Q: The target is small ribosomal subunit protein bS6 from Caminibacter mediatlanticus: MSLRHYETMVIVKPTLTDEEKEAIIDNIKKVISDFKGEVVAVDNIGVRELAYPIEKFERGHYYIIYYKAPAEAVIELERQLRYNEEVLRFMTVKYETKKDIKRWEEMAKNV

The starting antibody Fv, numbered sequentially along each chain, is: VH: EVQLVESGGGLVQPGGSLRLSCAASGFSLSFYAIHWVRQAPGKGLEWVASINSGDDYTYYADSVKGRFTISADTSKNTAYLQMNSLRAEDTAVYYCARELYMGFATFAYWGQGTLVTVSS VL: DIQMTQSPSSLSASVGDRVTITCRASQSIYSNLAWYQQKPGKAPKLLIYSASTLQSGVPSRFSGSRSGTDFTLTISSLQPEDFATYYCQQARRFPLTFGQGTKVEIK

Folding the sequences together gives this model.
Amino acid sequence: MSLRHYETMVIVKPTLTDEEKEAIIDNIKKVISDFKGEVVAVDNIGVRELAYPIEKFERGHYYIIYYKAPAEAVIELERQLRYNEEVLRFMTVKYETKKDIKRWEEMAKNV
Amino acid sequence: EVQLVESGGGLVQPGGSLRLSCAASGFSLSFYAIHWVRQAPGKGLEWVASINSGDDYTYYADSVKGRFTISADTSKNTAYLQMNSLRAEDTAVYYCARELYMGFATFAYWGQGTLVTVSS
Amino acid sequence: DIQMTQSPSSLSASVGDRVTITCRASQSIYSNLAWYQQKPGKAPKLLIYSASTLQSGVPSRFSGSRSGTDFTLTISSLQPEDFATYYCQQARRFPLTFGQGTKVEIK
Repeated sequence: MSLRHYETMVIVKPTLTDEEKEAIIDNIKKVISDFKGEVVAVDNIGVRELAYPIEKFERGHYYIIYYKAPAEAVIELERQLRYNEEVLRFMTVKYETKKDIKRWEEMAKNV
Repeated sequence: EVQLVESGGGLVQPGGSLRLSCAASGFSLSFYAIHWVRQAPGKGLEWVASINSGDDYTYYADSVKGRFTISADTSKNTAYLQMNSLRAEDTAVYYCARELYMGFATFAYWGQGTLVTVSS
Repeated sequence: DIQMTQSPSSLSASVGDRVTITCRASQSIYSNLAWYQQKPGKAPKLLIYSASTLQSGVPSRFSGSRSGTDFTLTISSLQPEDFATYYCQQARRFPLTFGQGTKVEIK
């Protein structure tokens, strides 16, 4: 099973405790690991004031997860994120070309 | 790779209309706001309009409100700027830009720009 | 509306010099400030976001800082390729606004 390079950005409610946020990230790691994937980096960007509201929140806590996984992992991860009411938004980008993968590697390294 | 390509610029008379296009690739317009930023010859940068298709928000600079309309066709992954009642001061290079993160209005990706000249 | 007052409007410096450009917001924008570099005939390039965070691929000689509503872009050792115009931009509230720009010329 070939592993593909992915980036998933997750925005969670800014009102969560540190423990609640860690639980979300740990579950993301677990889903990826369950499909024999590898989380390469987690960029904890932090709470940001938004230029426009997301689901009526004026702030959001941003994470970017860089990982390698089979496509099936992404399907299950996004299903779980969609049903998690503490997740405001998520988006996954797949990196496919040699040029894009090199850019992905540089971004993950700079976390 | 993320790319933005503007088109539709040209020479137009005052009072005329023009529609600019911003063709996006490498990401979905459903997930990122698109912004139009213009630059008059020899001048600084001026934000013009923004659209967030995901939450149906549009924003306009006061100088263009009522005259310009920003829109998006997510099936074509293309944003548009309809410019009506054009004035000489609208003469500029028009850039489309994508924000760095959803919810941030920090312009990480820019197109090459398209020149609009409004002249008699 | 949030006004961004940028200074100086232009400067000349030698290769290797430390260059500082400042930008002041007319009201609090938290750290929602970006710095851009623009070379003649090209689109702007994002250098710094969130006041102090370096964009991927930007050389480490660039840095940003904040003190209240005052923001600073520093180039620690000016290189020939740094000849450009620099803009700050607040990203806190619409209408989004830019500073008027600083043209950096290499002696």

A: All structures and binding effects here are computed, not measured.

Q: Heavy-chain Y59, in CDR-H2, packs against target Y52. Does Y to N at position 59 improve binding?

A: No, the mutant is predicted to bind worse than the starting design, which remains the incumbent. It has no reliable pose, but asparagine probably offers too little surface to replace an aromatic ring against the target's tyrosine.

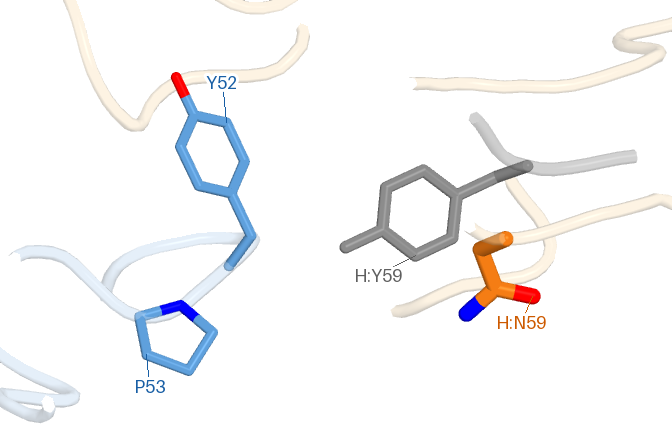
Heavy-chain Y to N at position 59 near target Y52 and P53, with the old side chain gray, the new one orange and target residues blue. Throughout, dashed lines are the polar contacts of just the one model drawn; the text goes by what most predictions agree on, which may be fewer bonds.

Q: Light-chain S50, in CDR-L2, grazes target R48. Is S to T at position 50 an upgrade or a downgrade?

A: A predicted downgrade, so serine stays. The mutant cannot be placed with confidence. Threonine keeps the hydroxyl, so its extra methyl may be awkward here.

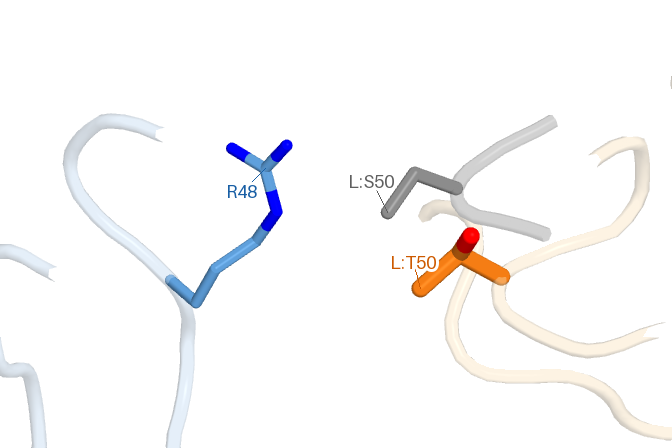
Light-chain S to T at position 50, with target R48.

Q: Heavy-chain N52, in CDR-H2, lies against target Y52. Does N to V at position 52 give a better binder than the incumbent?

A: Yes, it is predicted to be the better binder and becomes the incumbent. Valine packs on the same tyrosine. A compact nonpolar group likely suits that ring better than an amide, which is costly to take out of water.

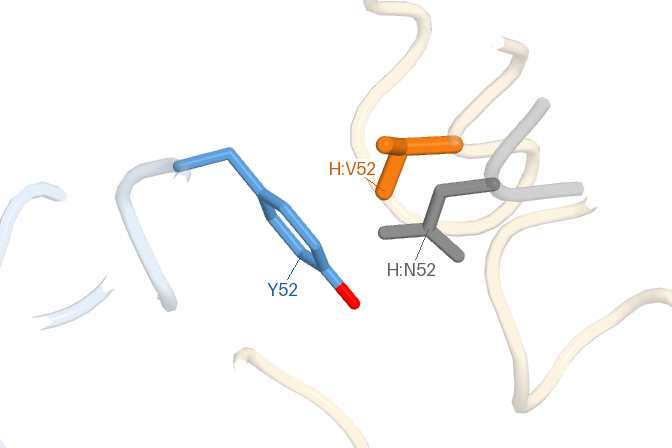
Heavy-chain N to V at position 52, with target Y52.

Q: Heavy-chain E99, in CDR-H3, packs on target Y52 and hydrogen-bonds to it. With E to V at position 99, should we expect improvement?

A: No, expect a steep decline, so glutamate stays. No dependable pose emerges. Valine is shorter and its side chain cannot hydrogen-bond, which probably leaves the tyrosine without its partner.

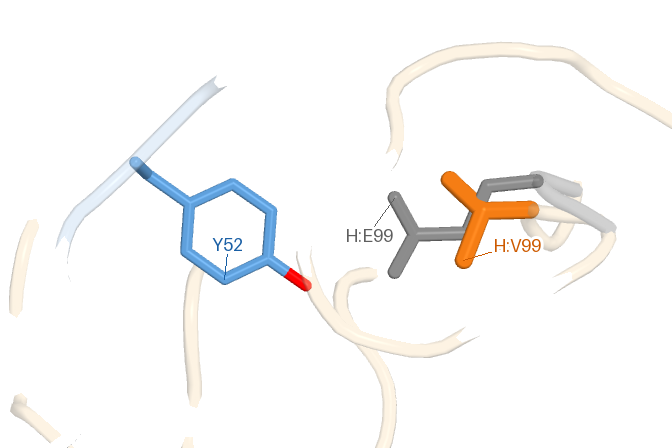
Heavy-chain E to V at position 99, with target Y52.

Q: Light-chain A91, in CDR-L3, only brushes target A51. Which way does A to I at position 91 shift affinity?

A: Sharply downward in the prediction, and the swap is dropped. The binding geometry is uncertain, but a large branched side chain may crowd the neighboring antibody loops.

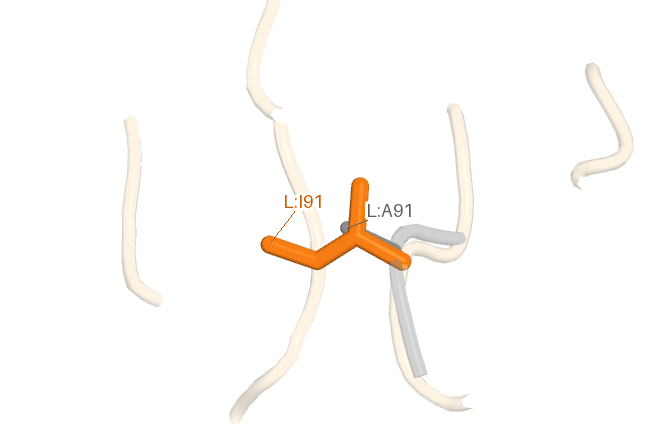
Light-chain A to I at position 91, laid onto the earlier design's pose, with no target residue close enough to draw.

Q: Take that same alanine, with its faint contact to target A51. Does light-chain A to G at position 91 bind more tightly?

A: No, modelled binding is much weaker, again without a trustworthy pose. Alanine stays. Since both larger and smaller residues lose, its methyl may fill a tight space that supports the loop; the faint target contact alone explains little.

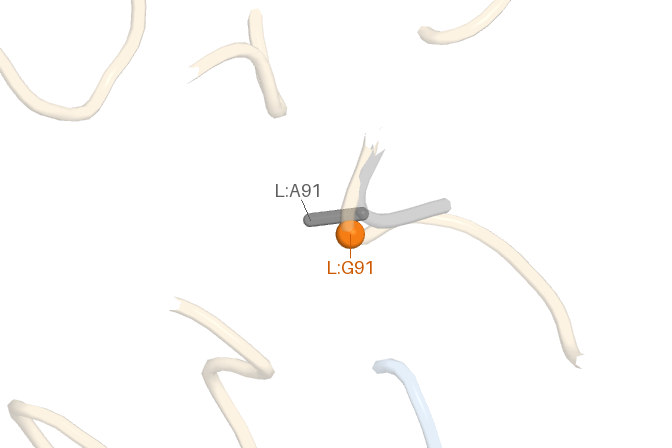
Light-chain A to G at position 91, with no target residue close enough to draw.

Q: Back to heavy-chain E99 and its packing and hydrogen bond with target Y52. Does E to D at position 99 help?

A: No, it is predicted to bind far worse, and the incumbent holds. The pose is unresolved. Aspartate keeps the charge but is one carbon shorter, suggesting that reach matters as well as chemistry.

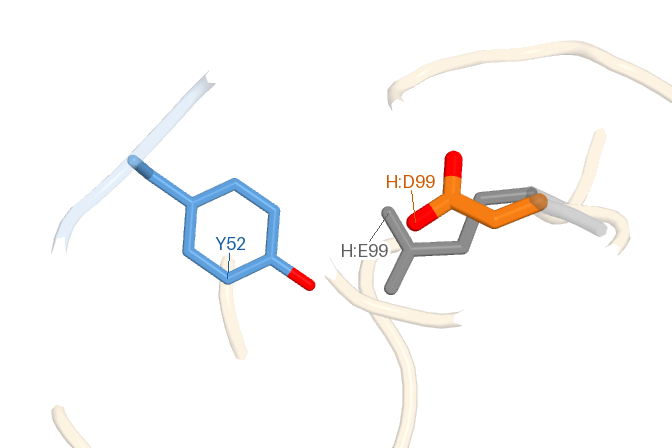
Heavy-chain E to D at position 99, laid onto the earlier design's pose, with target Y52.

Q: Light-chain R92, in CDR-L3, packs on target E49, forms a salt bridge with it and hydrogen-bonds to the backbone of target L50. Is R to S at position 92 an upgrade or a downgrade?

A: A large predicted downgrade, so arginine stays. The model settles on no convincing arrangement. Serine lacks both the charge and the length, so it probably cannot replace those interactions.

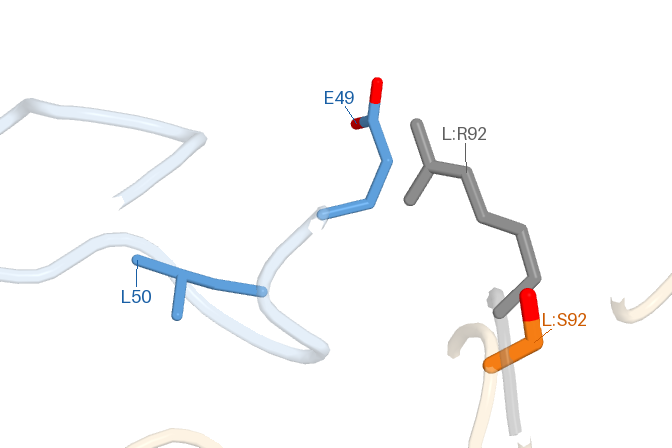
Light-chain R to S at position 92, with target E49 and L50.

Q: Heavy-chain Y32, in CDR-H1, rests on target M91. Does Y to F at position 32 beat the incumbent?

A: No, they are predicted to be on par, and tyrosine is kept. Phenylalanine still packs on that methionine, though heavy-chain M102 loses touch with target I54. The ring seems to do the work, with little help from the hydroxyl.

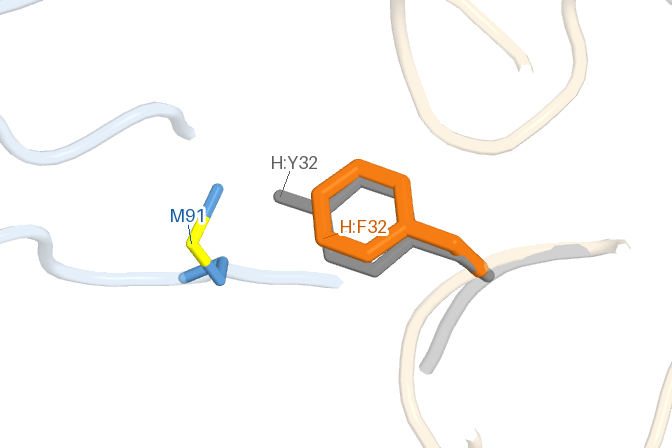
Heavy-chain Y to F at position 32, with target M91.

Q: Heavy-chain A105, in CDR-H3, makes only marginal contact with target A51. Should we expect A to P at position 105 to improve things?

A: No, expect a large decline, so alanine stays. There is no reliable pose to inspect. Proline restricts the backbone and removes its amide hydrogen, which might distort this stretch of the loop.

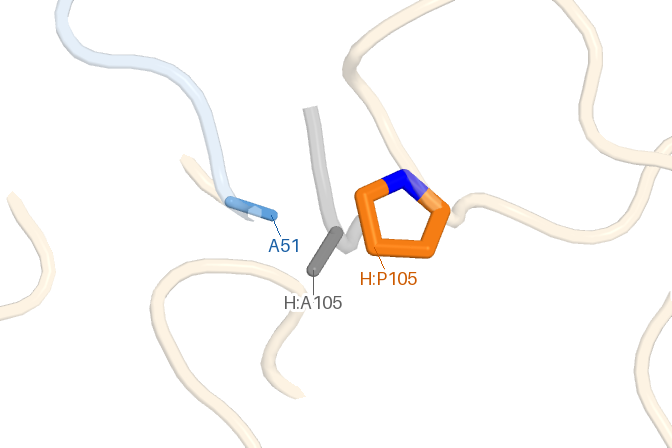
Heavy-chain A to P at position 105, with target A51.

Q: The incumbent's heavy-chain V52 packs against target Y52. Where does V to L at position 52 send affinity?

A: Predicted affinity drops steeply, and valine stays. The mutant's placement is uncertain. Leucine is also nonpolar but extends farther, and probably overfills the space beside the tyrosine.

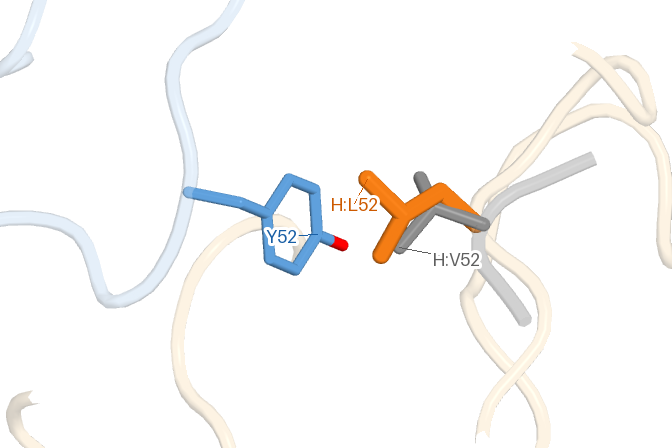
Heavy-chain V to L at position 52, with target Y52.

Q: From that same valine against target Y52, does heavy-chain V to I at position 52 bind more tightly?

A: No, computed binding is weaker, though the loss is smaller than with leucine. Isoleucine still packs on target Y52, but heavy-chain Y59 no longer does. Sharing valine's branching may soften the penalty, while the extra carbon seems to disturb a neighbor. Valine remains.

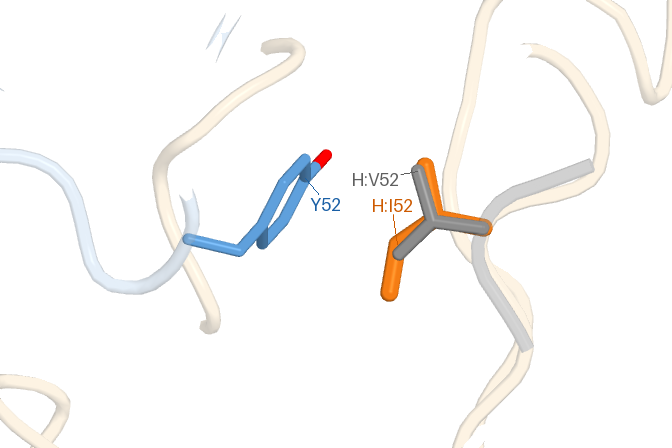
Heavy-chain V to I at position 52, with target Y52.

Q: Heavy-chain M102, in CDR-H3, packs on target I54 and R89, and its backbone hydrogen-bonds to target Y62. Does M to P at position 102 improve binding?

A: Yes, predicted binding goes up, making this mutant the incumbent. Proline keeps the backbone bond and packs on target M9 in place of I54 and R89. It may hold the loop in a suitable shape while fitting compactly against a nonpolar strand residue.

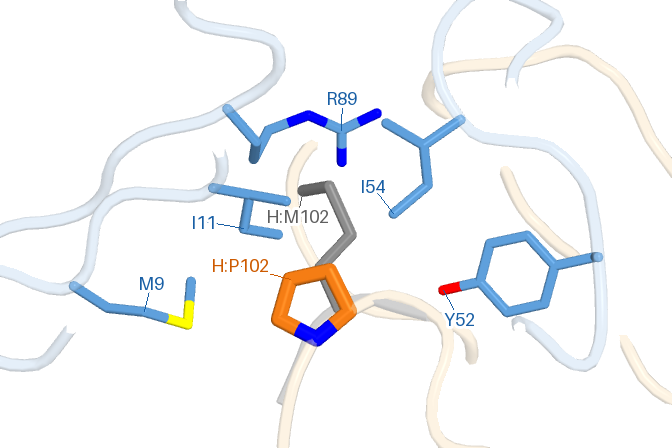
Heavy-chain M to P at position 102, with target M9, I11, Y52, I54 and R89.

Q: Heavy-chain P102 now touches target M9 and bonds through its backbone to target Y62. Is P to F at position 102 an upgrade or a downgrade?

A: A major downgrade in the prediction, so proline stays. Phenylalanine keeps the backbone bond and reaches target I11, Y52, I54, R89 and M91, but leaves M9, and heavy-chain Y57 loses its packing on target P53. Touching more residues need not mean fitting better: the bulky ring may strain the interface, and proline's rigidity is gone.

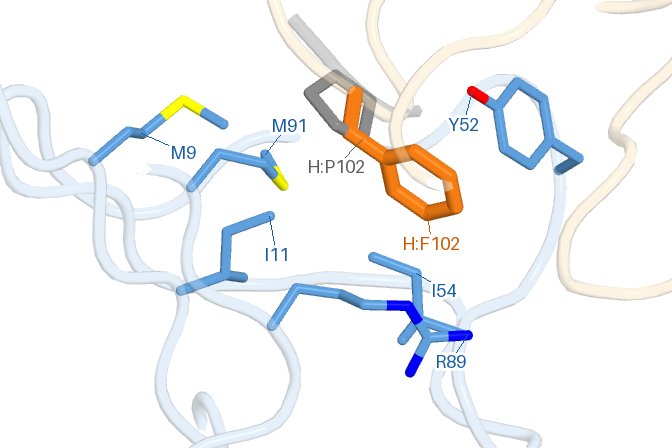
Heavy-chain P to F at position 102, with target M9, I11, Y52, I54, R89 and M91.

Q: Heavy-chain G54, in CDR-H2, has no consistent contact with the target. Does G to F at position 54 make a better binder?

A: No, the predictions put them level, and glycine is kept. The new ring packs on target Y52 and R89. Any benefit may be offset by losing glycine's backbone freedom, though the contacts do not settle this.

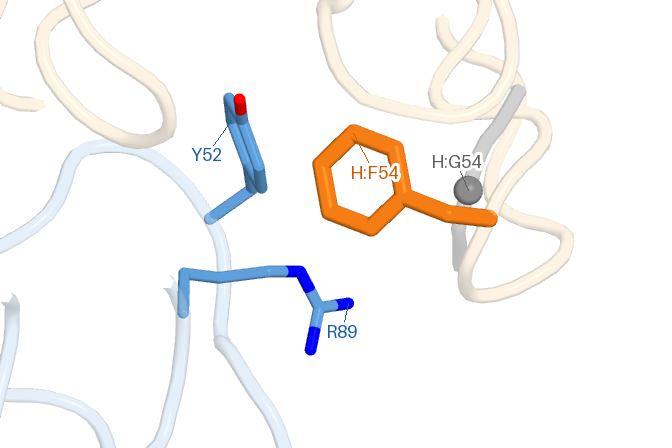
Heavy-chain G to F at position 54, with target Y52 and R89.

Q: In the incumbent carrying heavy-chain P102, heavy-chain E99 still packs on and hydrogen-bonds to target Y52. Should we expect E to D at position 99 to help in this setting?

A: No, expect a large decline here too, so glutamate stays. Aspartate keeps both interactions, and heavy-chain P102 gains contact with target I11. However, light-chain R92 loses its packing on target E49 and its bond to the target L50 backbone. The shorter side chain may preserve its own bond by shifting the fit elsewhere.

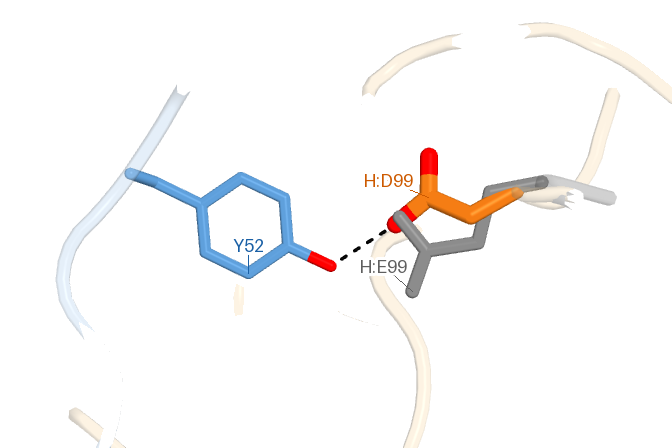
Heavy-chain E to D at position 99, with target Y52.

Q: Heavy-chain F104, in CDR-H3, packs on target R48 and Y62. Which way does F to W at position 104 move affinity?

A: Strongly upward in the prediction, and this mutant becomes the incumbent. Tryptophan keeps both contacts, reaches target I45 and adds a backbone hydrogen bond with target R48. That arginine also gains a hydrogen bond from heavy-chain T106 and packing from light-chain N32, while heavy-chain P102 picks up target I11. The broader ring probably covers this patch better and helps settle the arginine between the antibody chains.

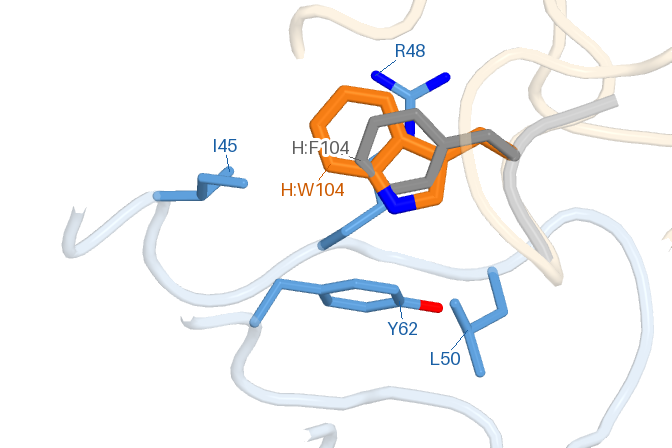
Heavy-chain F to W at position 104, with target I45, R48, L50 and Y62.

Q: Which design is best overall?

A: The one carrying three heavy-chain swaps: N to V at position 52, M to P at position 102 and F to W at position 104. It is predicted to bind far better than the start, with a confidently modelled interface. Its sequence is: VH: EVQLVESGGGLVQPGGSLRLSCAASGFSLSFYAIHWVRQAPGKGLEWVASIVSGDDYTYYADSVKGRFTISADTSKNTAYLQMNSLRAEDTAVYYCARELYPGWATFAYWGQGTLVTVSS VL: DIQMTQSPSSLSASVGDRVTITCRASQSIYSNLAWYQQKPGKAPKLLIYSASTLQSGVPSRFSGSRSGTDFTLTISSLQPEDFATYYCQQARRFPLTFGQGTKVEIK

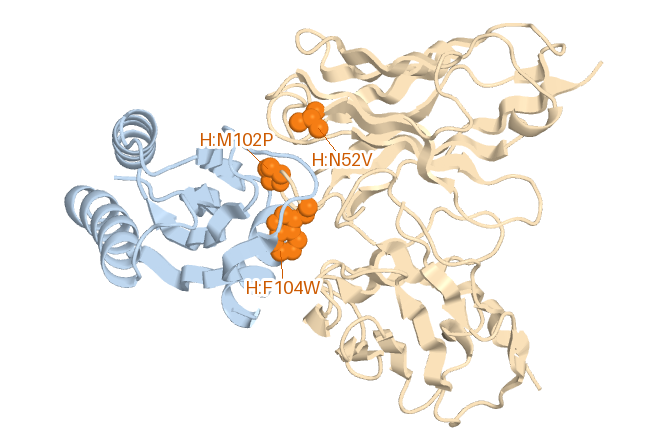
The whole final complex, with the target pale blue, the binder pale orange and side chains that differ from the start as orange spheres.

Q: What does this target want from a binder?

A: The predictions favor a close fit around the target loop that carries Y52. That ring is best served by compact, nonpolar valine at heavy-chain 52, an aromatic at heavy-chain 59 and the full reach of glutamate at heavy-chain 99. Heavy-chain G103 adds backbone hydrogen bonds to target A51 and Y52, and light-chain 92 favors a long, positive arginine for target E49 and the L50 backbone.

On the target's strands, the predictions favor proline at heavy-chain 102 against M9 and I11, and a broad tryptophan at heavy-chain 104 against I45, R48 and Y62. Either tyrosine or phenylalanine at heavy-chain 32 suits target M91. Heavy-chain Y101 packing and the salt bridge from heavy-chain D55 to target R89 are present at both start and finish, though neither residue is varied.

The predictions argue against extra bulk at heavy-chain 52 or 102, a shorter residue at heavy-chain 99, and small polar replacements at heavy-chain 59 or light-chain 92. Lightly touching positions also deserve care: light-chain S50, light-chain A91 and heavy-chain A105 are each favored over the alternatives tried. Added contacts alone, as at heavy-chain 54 and 102, do not guarantee better predicted binding.